A minibinder against a Nocardioides winged helix-turn-helix domain

The surface this binder covers is mostly helical, with an adjoining loop, and mixes exposed tryptophans with charged and small polar side chains. It belongs to a winged helix-turn-helix domain-containing protein from Nocardioides, and the binder has 69 residues. All structures and binding effects here come from computer modelling, not measurement.

Target sequence: MHEVQGIRVDPVDRRVWVDGDEVAFSRKEFDLLHALIARAGQVVSREELMRDVWNTTFWTSSKTIDVHLGWIRRKLNDDSRRPHLITTLRGRGLRFETEAPVRAS

Starting binder: PLGFSEDEFLSVAAGSPDGAEAMRRLIRLARRLERKYGPDSPEAQLMKQLFISVFGVSEAEYERRLAAQ

Predicted complex (target, then binder):
Amino acid sequence: MHEVQGIRVDPVDRRVWVDGDEVAFSRKEFDLLHALIARAGQVVSREELMRDVWNTTFWTSSKTIDVHLGWIRRKLNDDSRRPHLITTLRGRGLRFETEAPVRAS
Amino acid sequence: PLGFSEDEFLSVAAGSPDGAEAMRRLIRLARRLERKYGPDSPEAQLMKQLFISVFGVSEAEYERRLAAQ
Repeated sequence: MHEVQGIRVDPVDRRVWVDGDEVAFSRKEFDLLHALIARAGQVVSREELMRDVWNTTFWTSSKTIDVHLGWIRRKLNDDSRRPHLITTLRGRGLRFETEAPVRAS
Repeated sequence: PLGFSEDEFLSVAAGSPDGAEAMRRLIRLARRLERKYGPDSPEAQLMKQLFISVFGVSEAEYERRLAAQ
């Protein structure tokens, strides 16, 4: 069981709750979210994600990560332009944030 | 060149609000490709392999979805 910033993931039952409300995830949406939240606070490279979620023996491009990330963000209410849950670190990978970013005002 | 590409697949998927709708739209496209080019065509086989890979479903599940359309 992983719980970070109001997102709860049960890897045994493959269930996800967003701020207490259960939300349906497809197989690869779940696998991608799980790979990130299980490593919350760590940068996970695109190579690691393709290996761990899509098994690199598949011939699809890593752009499937971006497609799935878009769906996940909508389900998590995470703004792609100013995300508070999943940060894209260009050239490095993705990170599930352990707490919302502090914004200067 | 084939009458279908990975870019077309990913464009339909990205334009969809979630994975479930993407699968429905892509199954409808898969049916059209099978009718136009045949089920054993390179176009139909590319669609099948992309669908299985991108969504992580079995070939049997793909065939079940295709038959239900």

In the starting model, binder helix 1 places E6 by target S61, L10 against K63 and A13 against W71. The next loop and the start of helix 2 make backbone hydrogen bonds to target W71, R74 and E29, while binder A22 leans on W71. From helix 3, Q49 and L50 rest on target W59, V54 hydrogen-bonds through its backbone to W54, and F55 meets W71. Binder G56, just beyond, makes a backbone bond to target R27. Each variant is compared with its parent, the best design so far, and its substitutions are kept only if it improves on that parent.

1. Q49N performs about the same as the parent in silico. The glutamine in binder helix 3 lies against target W59, whereas asparagine, one methylene shorter, makes no lasting contact. That touch on W59 seems to contribute little, and Q49 stays.

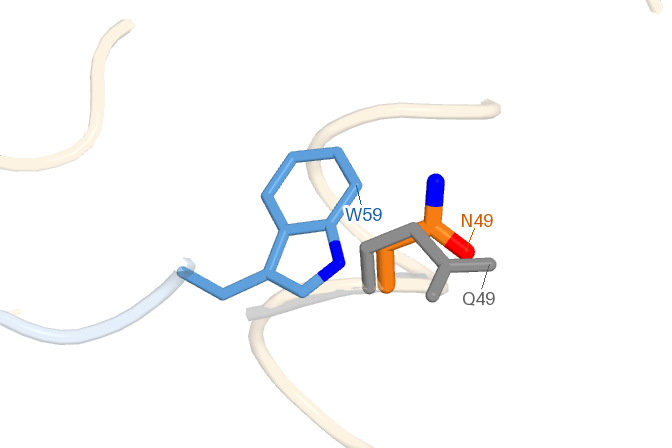
Q49N beside target W59, with the old side chain in gray, the new one in orange and target residues in blue. These views use one predicted model apiece and draw its polar contacts as dashes; the text follows the consensus of the predictions, so the two can differ.

2. F51Y outperforms the parent in silico and becomes the new parent. Neither ring at this helix 3 position makes steady contact with the target, and neighbouring L50 loses its packing on target W59. The contacts do not explain the gain, though the added hydroxyl might affect how the binder's own helices settle.

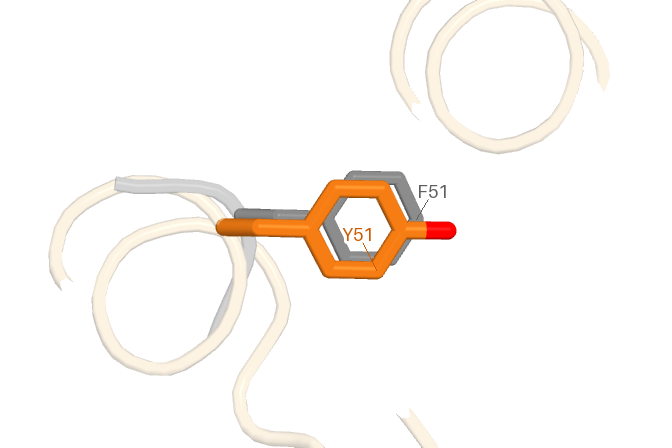
F51Y, with no target residue near enough to be drawn.

3. With E6Y+S16A, the variant underperforms in silico. In the parent, E6 on helix 1 packs and hydrogen-bonds against target T60 and S61. Tyrosine keeps a bond to the S61 backbone but gives up the rest and lies on W59 instead. In the binder loop, A16 retains the backbone bond to target W71. Losing a carboxylate well suited to the target's hydroxyls is a plausible cause, but removal of the serine hydroxyl may also matter.

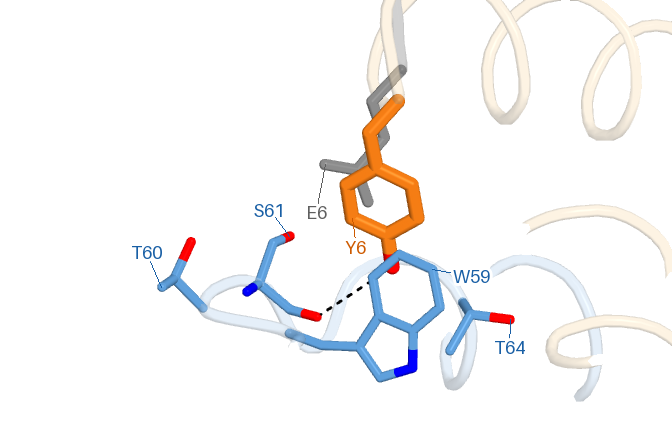
E6Y with target W59, T60, S61 and T64.

4. A14V underperforms in silico by a wide margin. Alanine and valine at this helix 1 position both only graze target V67, so the extra methyls buy nothing. Further along the helix, the salt bridge from binder D7 to target K63 disappears, as does the packing of L10 on T64. I infer that the larger side chain disturbs how helix 1 sits.

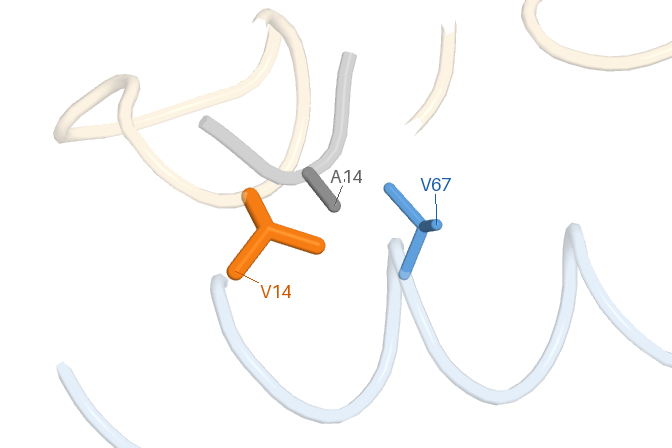
A14V next to target V67.

5. L10V+F55M also falls far below the parent in silico. Leucine 10 reaches target K63 and T64, but the shorter valine reaches only K63, and the D7 salt bridge is lost. Methionine 55 still lies on target W71, without the aromatic ring. New backbone bonds from binder A13 to W71 and S16 to R74 do not compensate. Poorer packing at either substituted site could be responsible.

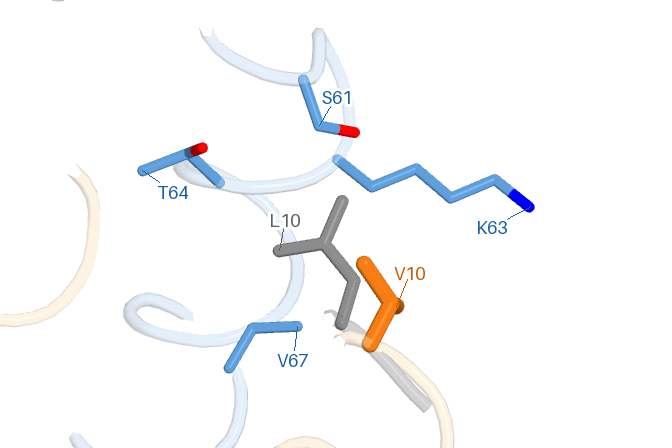
L10V with target S61, K63, T64 and V67.

6. For L2P+S58T, the result is a large underperformance in silico. Both positions are in binder loops, and neither holds a contact with the target before or after, so the interface offers no explanation. Proline and β-branched threonine both restrict the backbone, which might affect the binder's own shape.

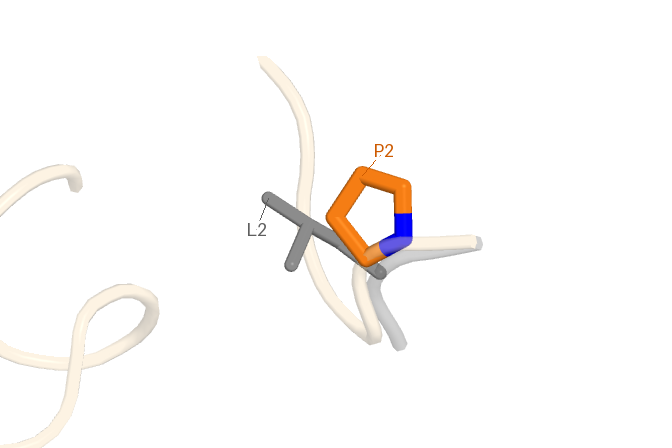
L2P, with no target residue close enough to appear.

7. G56V heavily underperforms the parent in silico. The glycine follows helix 3 and makes a backbone hydrogen bond to target R27; with valine, the model finds no reliable placement for the binder. Glycine permits turns and close approaches that other residues do not, and this corner probably relies on one or both.

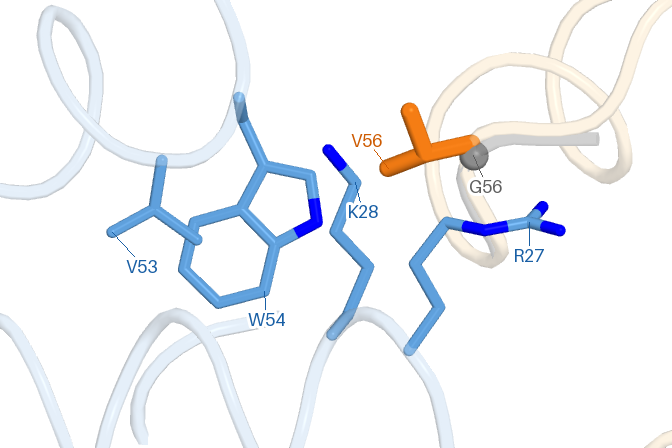
G56V laid onto the parent's pose, with target R27, K28, V53 and W54.

8. A13V underperforms sharply in silico. The alanine methyl on helix 1 sits against the indole of target W71, and the valine variant has no trustworthy bound arrangement. The likely reading is that the helix lies too close to the tryptophan to admit a branched side chain.

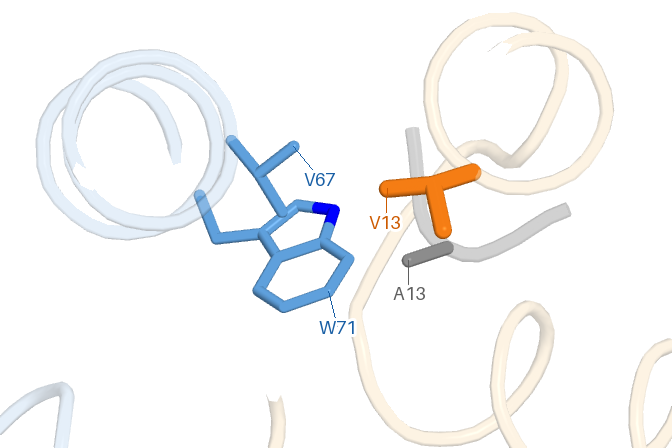
A13V with target V67 and W71.

9. S53Q is level with the parent in silico and is not kept. The helix 3 serine only brushes target K28, W54, F58 and T60, and glutamine is similarly loose against W54 and W59. Binder D18 picks up packing on target K75, without evident benefit. Position 53 looks peripheral.

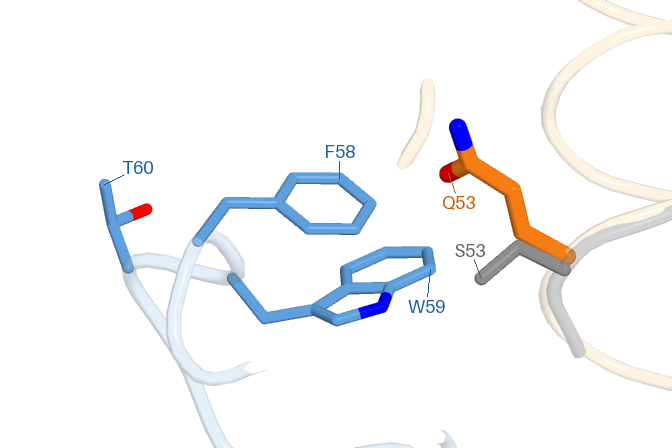
S53Q with target F58, W59 and T60.

10. A14W leaves the variant underperforming badly in silico. Where alanine hardly reaches target V67, the indole packs on both D66 and V67, but binder E6 loses its bond to the S61 backbone. As with valine, bulk here costs a contact earlier in helix 1, suggesting that the helix shifts to accommodate it.

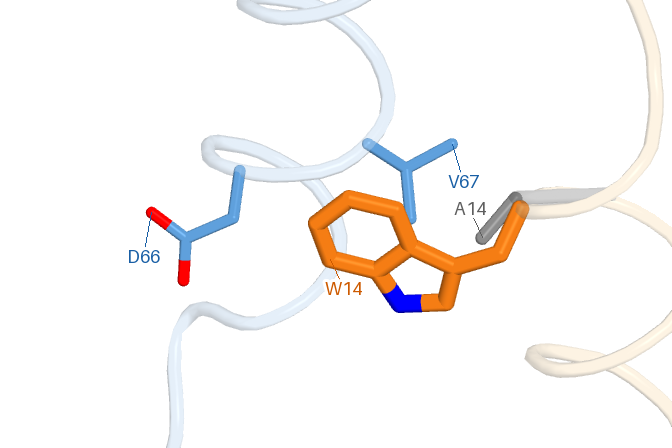
A14W against target D66 and V67.

11. L10F+P17R outperforms in silico, and both substitutions join Y51 in the new parent. Phenylalanine extends the leucine's contacts with target K63 and T64 to S61 and V67, a broad flat ring suiting this patch of methyl and methylene groups. In the binder loop, R17 keeps proline's backbone bond to target R74. Binder A13 gains a backbone bond to W71, and D18 packs on K75 and forms a salt bridge with it, although E6 loses its bond to the S61 backbone. Fuller packing and a freer loop may both help; this variant cannot separate them.

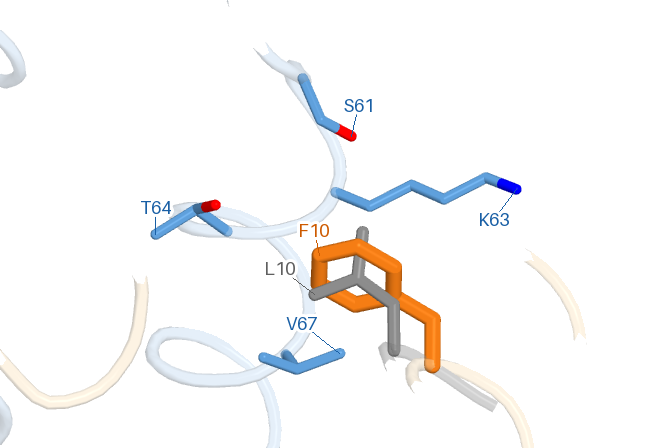
L10F with target S61, K63, T64 and V67.

12. F10H+R17D underperforms the new parent in silico. The smaller, more polar histidine holds target K63 and T64 but lets go of S61 and V67. Aspartate 17 might be expected to pair with target R74, yet it only skims R74 and W71, and the backbone bond at this position is gone. So is the one from binder A13 to W71. Either substitution could account for the decline.

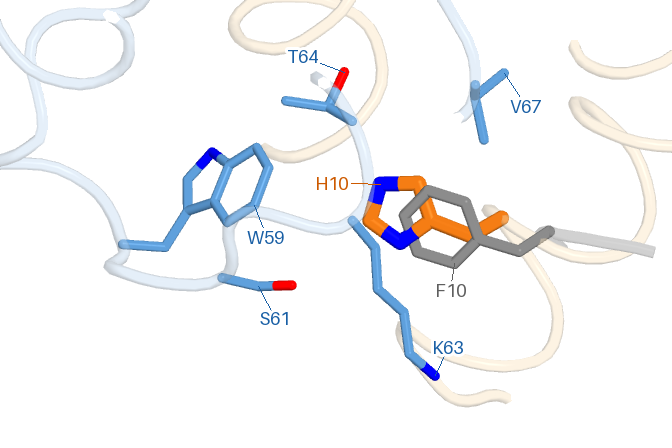
F10H with target W59, S61, K63, T64 and V67.

13. In silico, A14Y+A22L underperforms severely. In the parent, A14 is just within reach of target V67, and A22 on helix 2 rests on W71. With both enlarged, no dependable complex is predicted. Tyrosine fits the pattern of poorly tolerated bulk at 14, so the effect of leucine at 22 remains unknown.

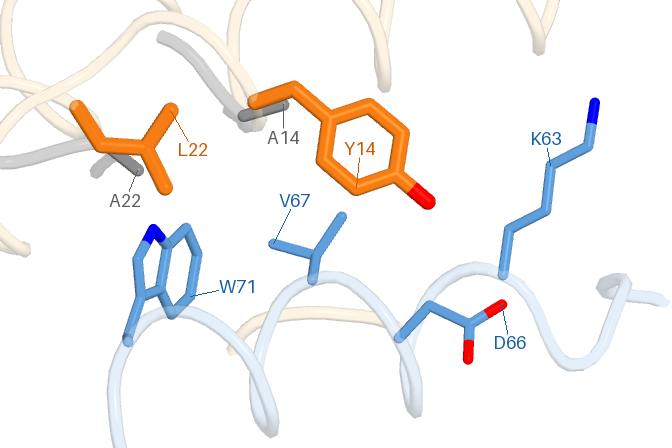
A14Y+A22L with target K63, D66, V67 and W71.

14. F10D+G56D underperforms by a long way in silico. Aspartate 10 retains only target K63 from the patch the ring covered. Aspartate 56 keeps the backbone bond to target R27, packs on R27 and K28, and adds a salt bridge to K28. That charge pairing apparently cannot offset the loss of the ring, the loss of glycine's freedom, or both.

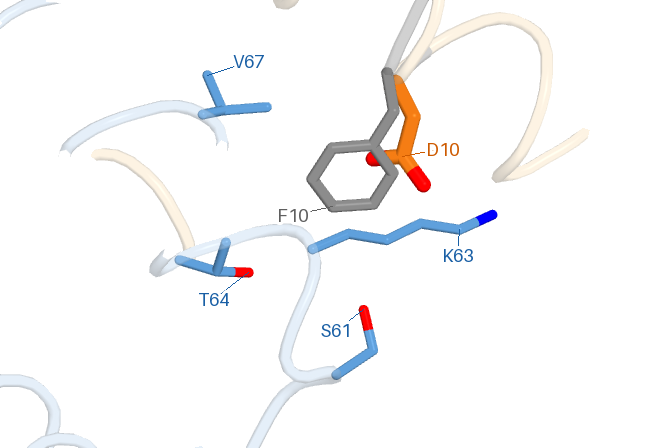
F10D with target S61, K63, T64 and V67.

15. A14S+V54P is far behind the parent in silico. Serine 14 skims target V67 much as alanine does. Proline 54 preserves the valine's packing on target T64 and backbone bond to W54, and adds a backbone bond to H68. Contacts do not account for the drop. Proline lacks an amide hydrogen and may strain helix 3, while serine is a weaker helix former than alanine.

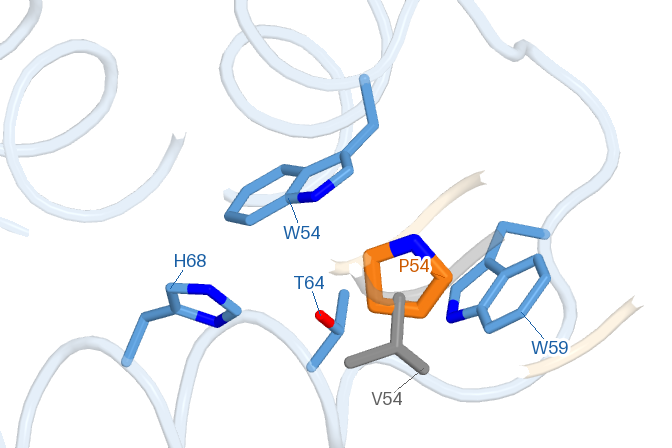
V54P with target W54, W59, T64 and H68.

16. R17H matches the parent in silico, near enough, so R17 stays. Histidine keeps the loop's backbone bond to target R74 and adds further hydrogen bonding and packing with it. Since these bring no clear gain, the shared backbone bond may matter more than the side chain.

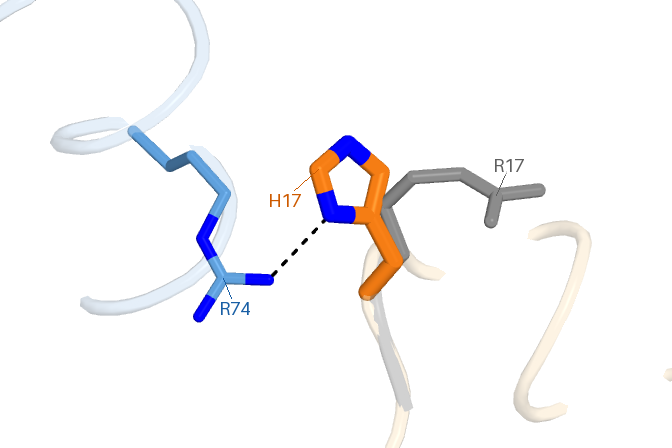
R17H beside target R74.

17. S53K+F55S underperforms in silico. Lysine 53 stays marginal, brushing target W54 and W59 where serine brushes W54 and T60. Serine 55 abandons the phenylalanine's packing on target W71 and only grazes K28, while binder A13 gains contact with V67. Given that 53 accepts glutamine, the missing ring is the likelier cause, though a lysine near this basic surface could contribute.

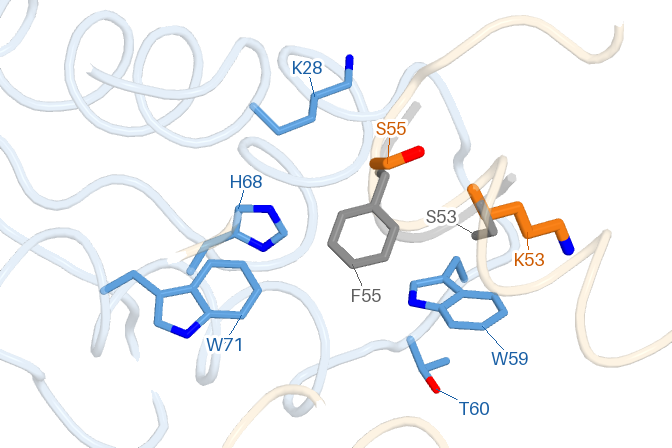
S53K+F55S with target K28, W59, T60, H68 and W71.

The best design overall is variant 11, carrying L10F+P17R+F51Y. It far outperforms the starting binder in silico, and its interface is predicted with confidence.

Final binder: PLGFSEDEFFSVAAGSRDGAEAMRRLIRLARRLERKYGPDSPEAQLMKQLYISVFGVSEAEYERRLAAQ

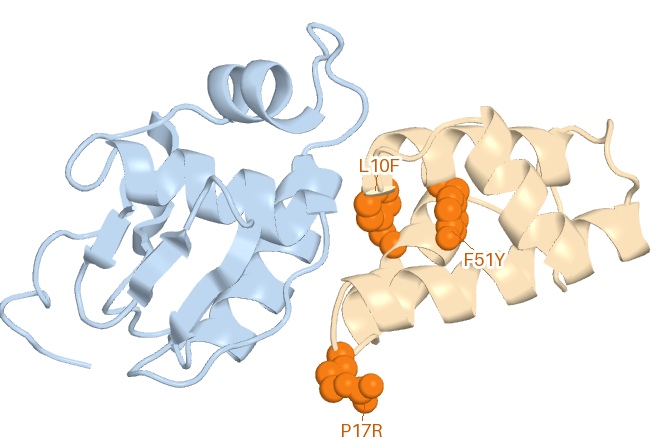
The final complex, with the target in pale blue, the binder in pale orange and side chains that differ from the start as orange spheres.

The predictions favor a binder that fits closely around target W71, with alanines at 13 and 22 and phenylalanine at 55, and that spreads a large hydrophobic ring at 10 over target S61, K63, T64 and V67. The support for alanine is direct at 13, whereas 10, 22 and 55 are changed only in pairs. Around this core, binder E6 hydrogen-bonds to target S61, and the acidic D7 and D18 pair with K63 and K75. Binder positions 13, 16, 17, 19, 54 and 56 supply backbone bonds to target W71, R74, E29, W54 and R27, with V54 also packing on T64.

The models also favor tyrosine at 51, for reasons the contacts leave open, and tolerate asparagine at 49, glutamine at 53 and histidine at 17. They disfavor enlarging A13 or A14 and replacing G56, and, with less certainty, smaller or polar residues at 10 and 55 and proline at 2 or 54. On this surface, an added contact is not predicted to help when it comes at the expense of the close fit already there.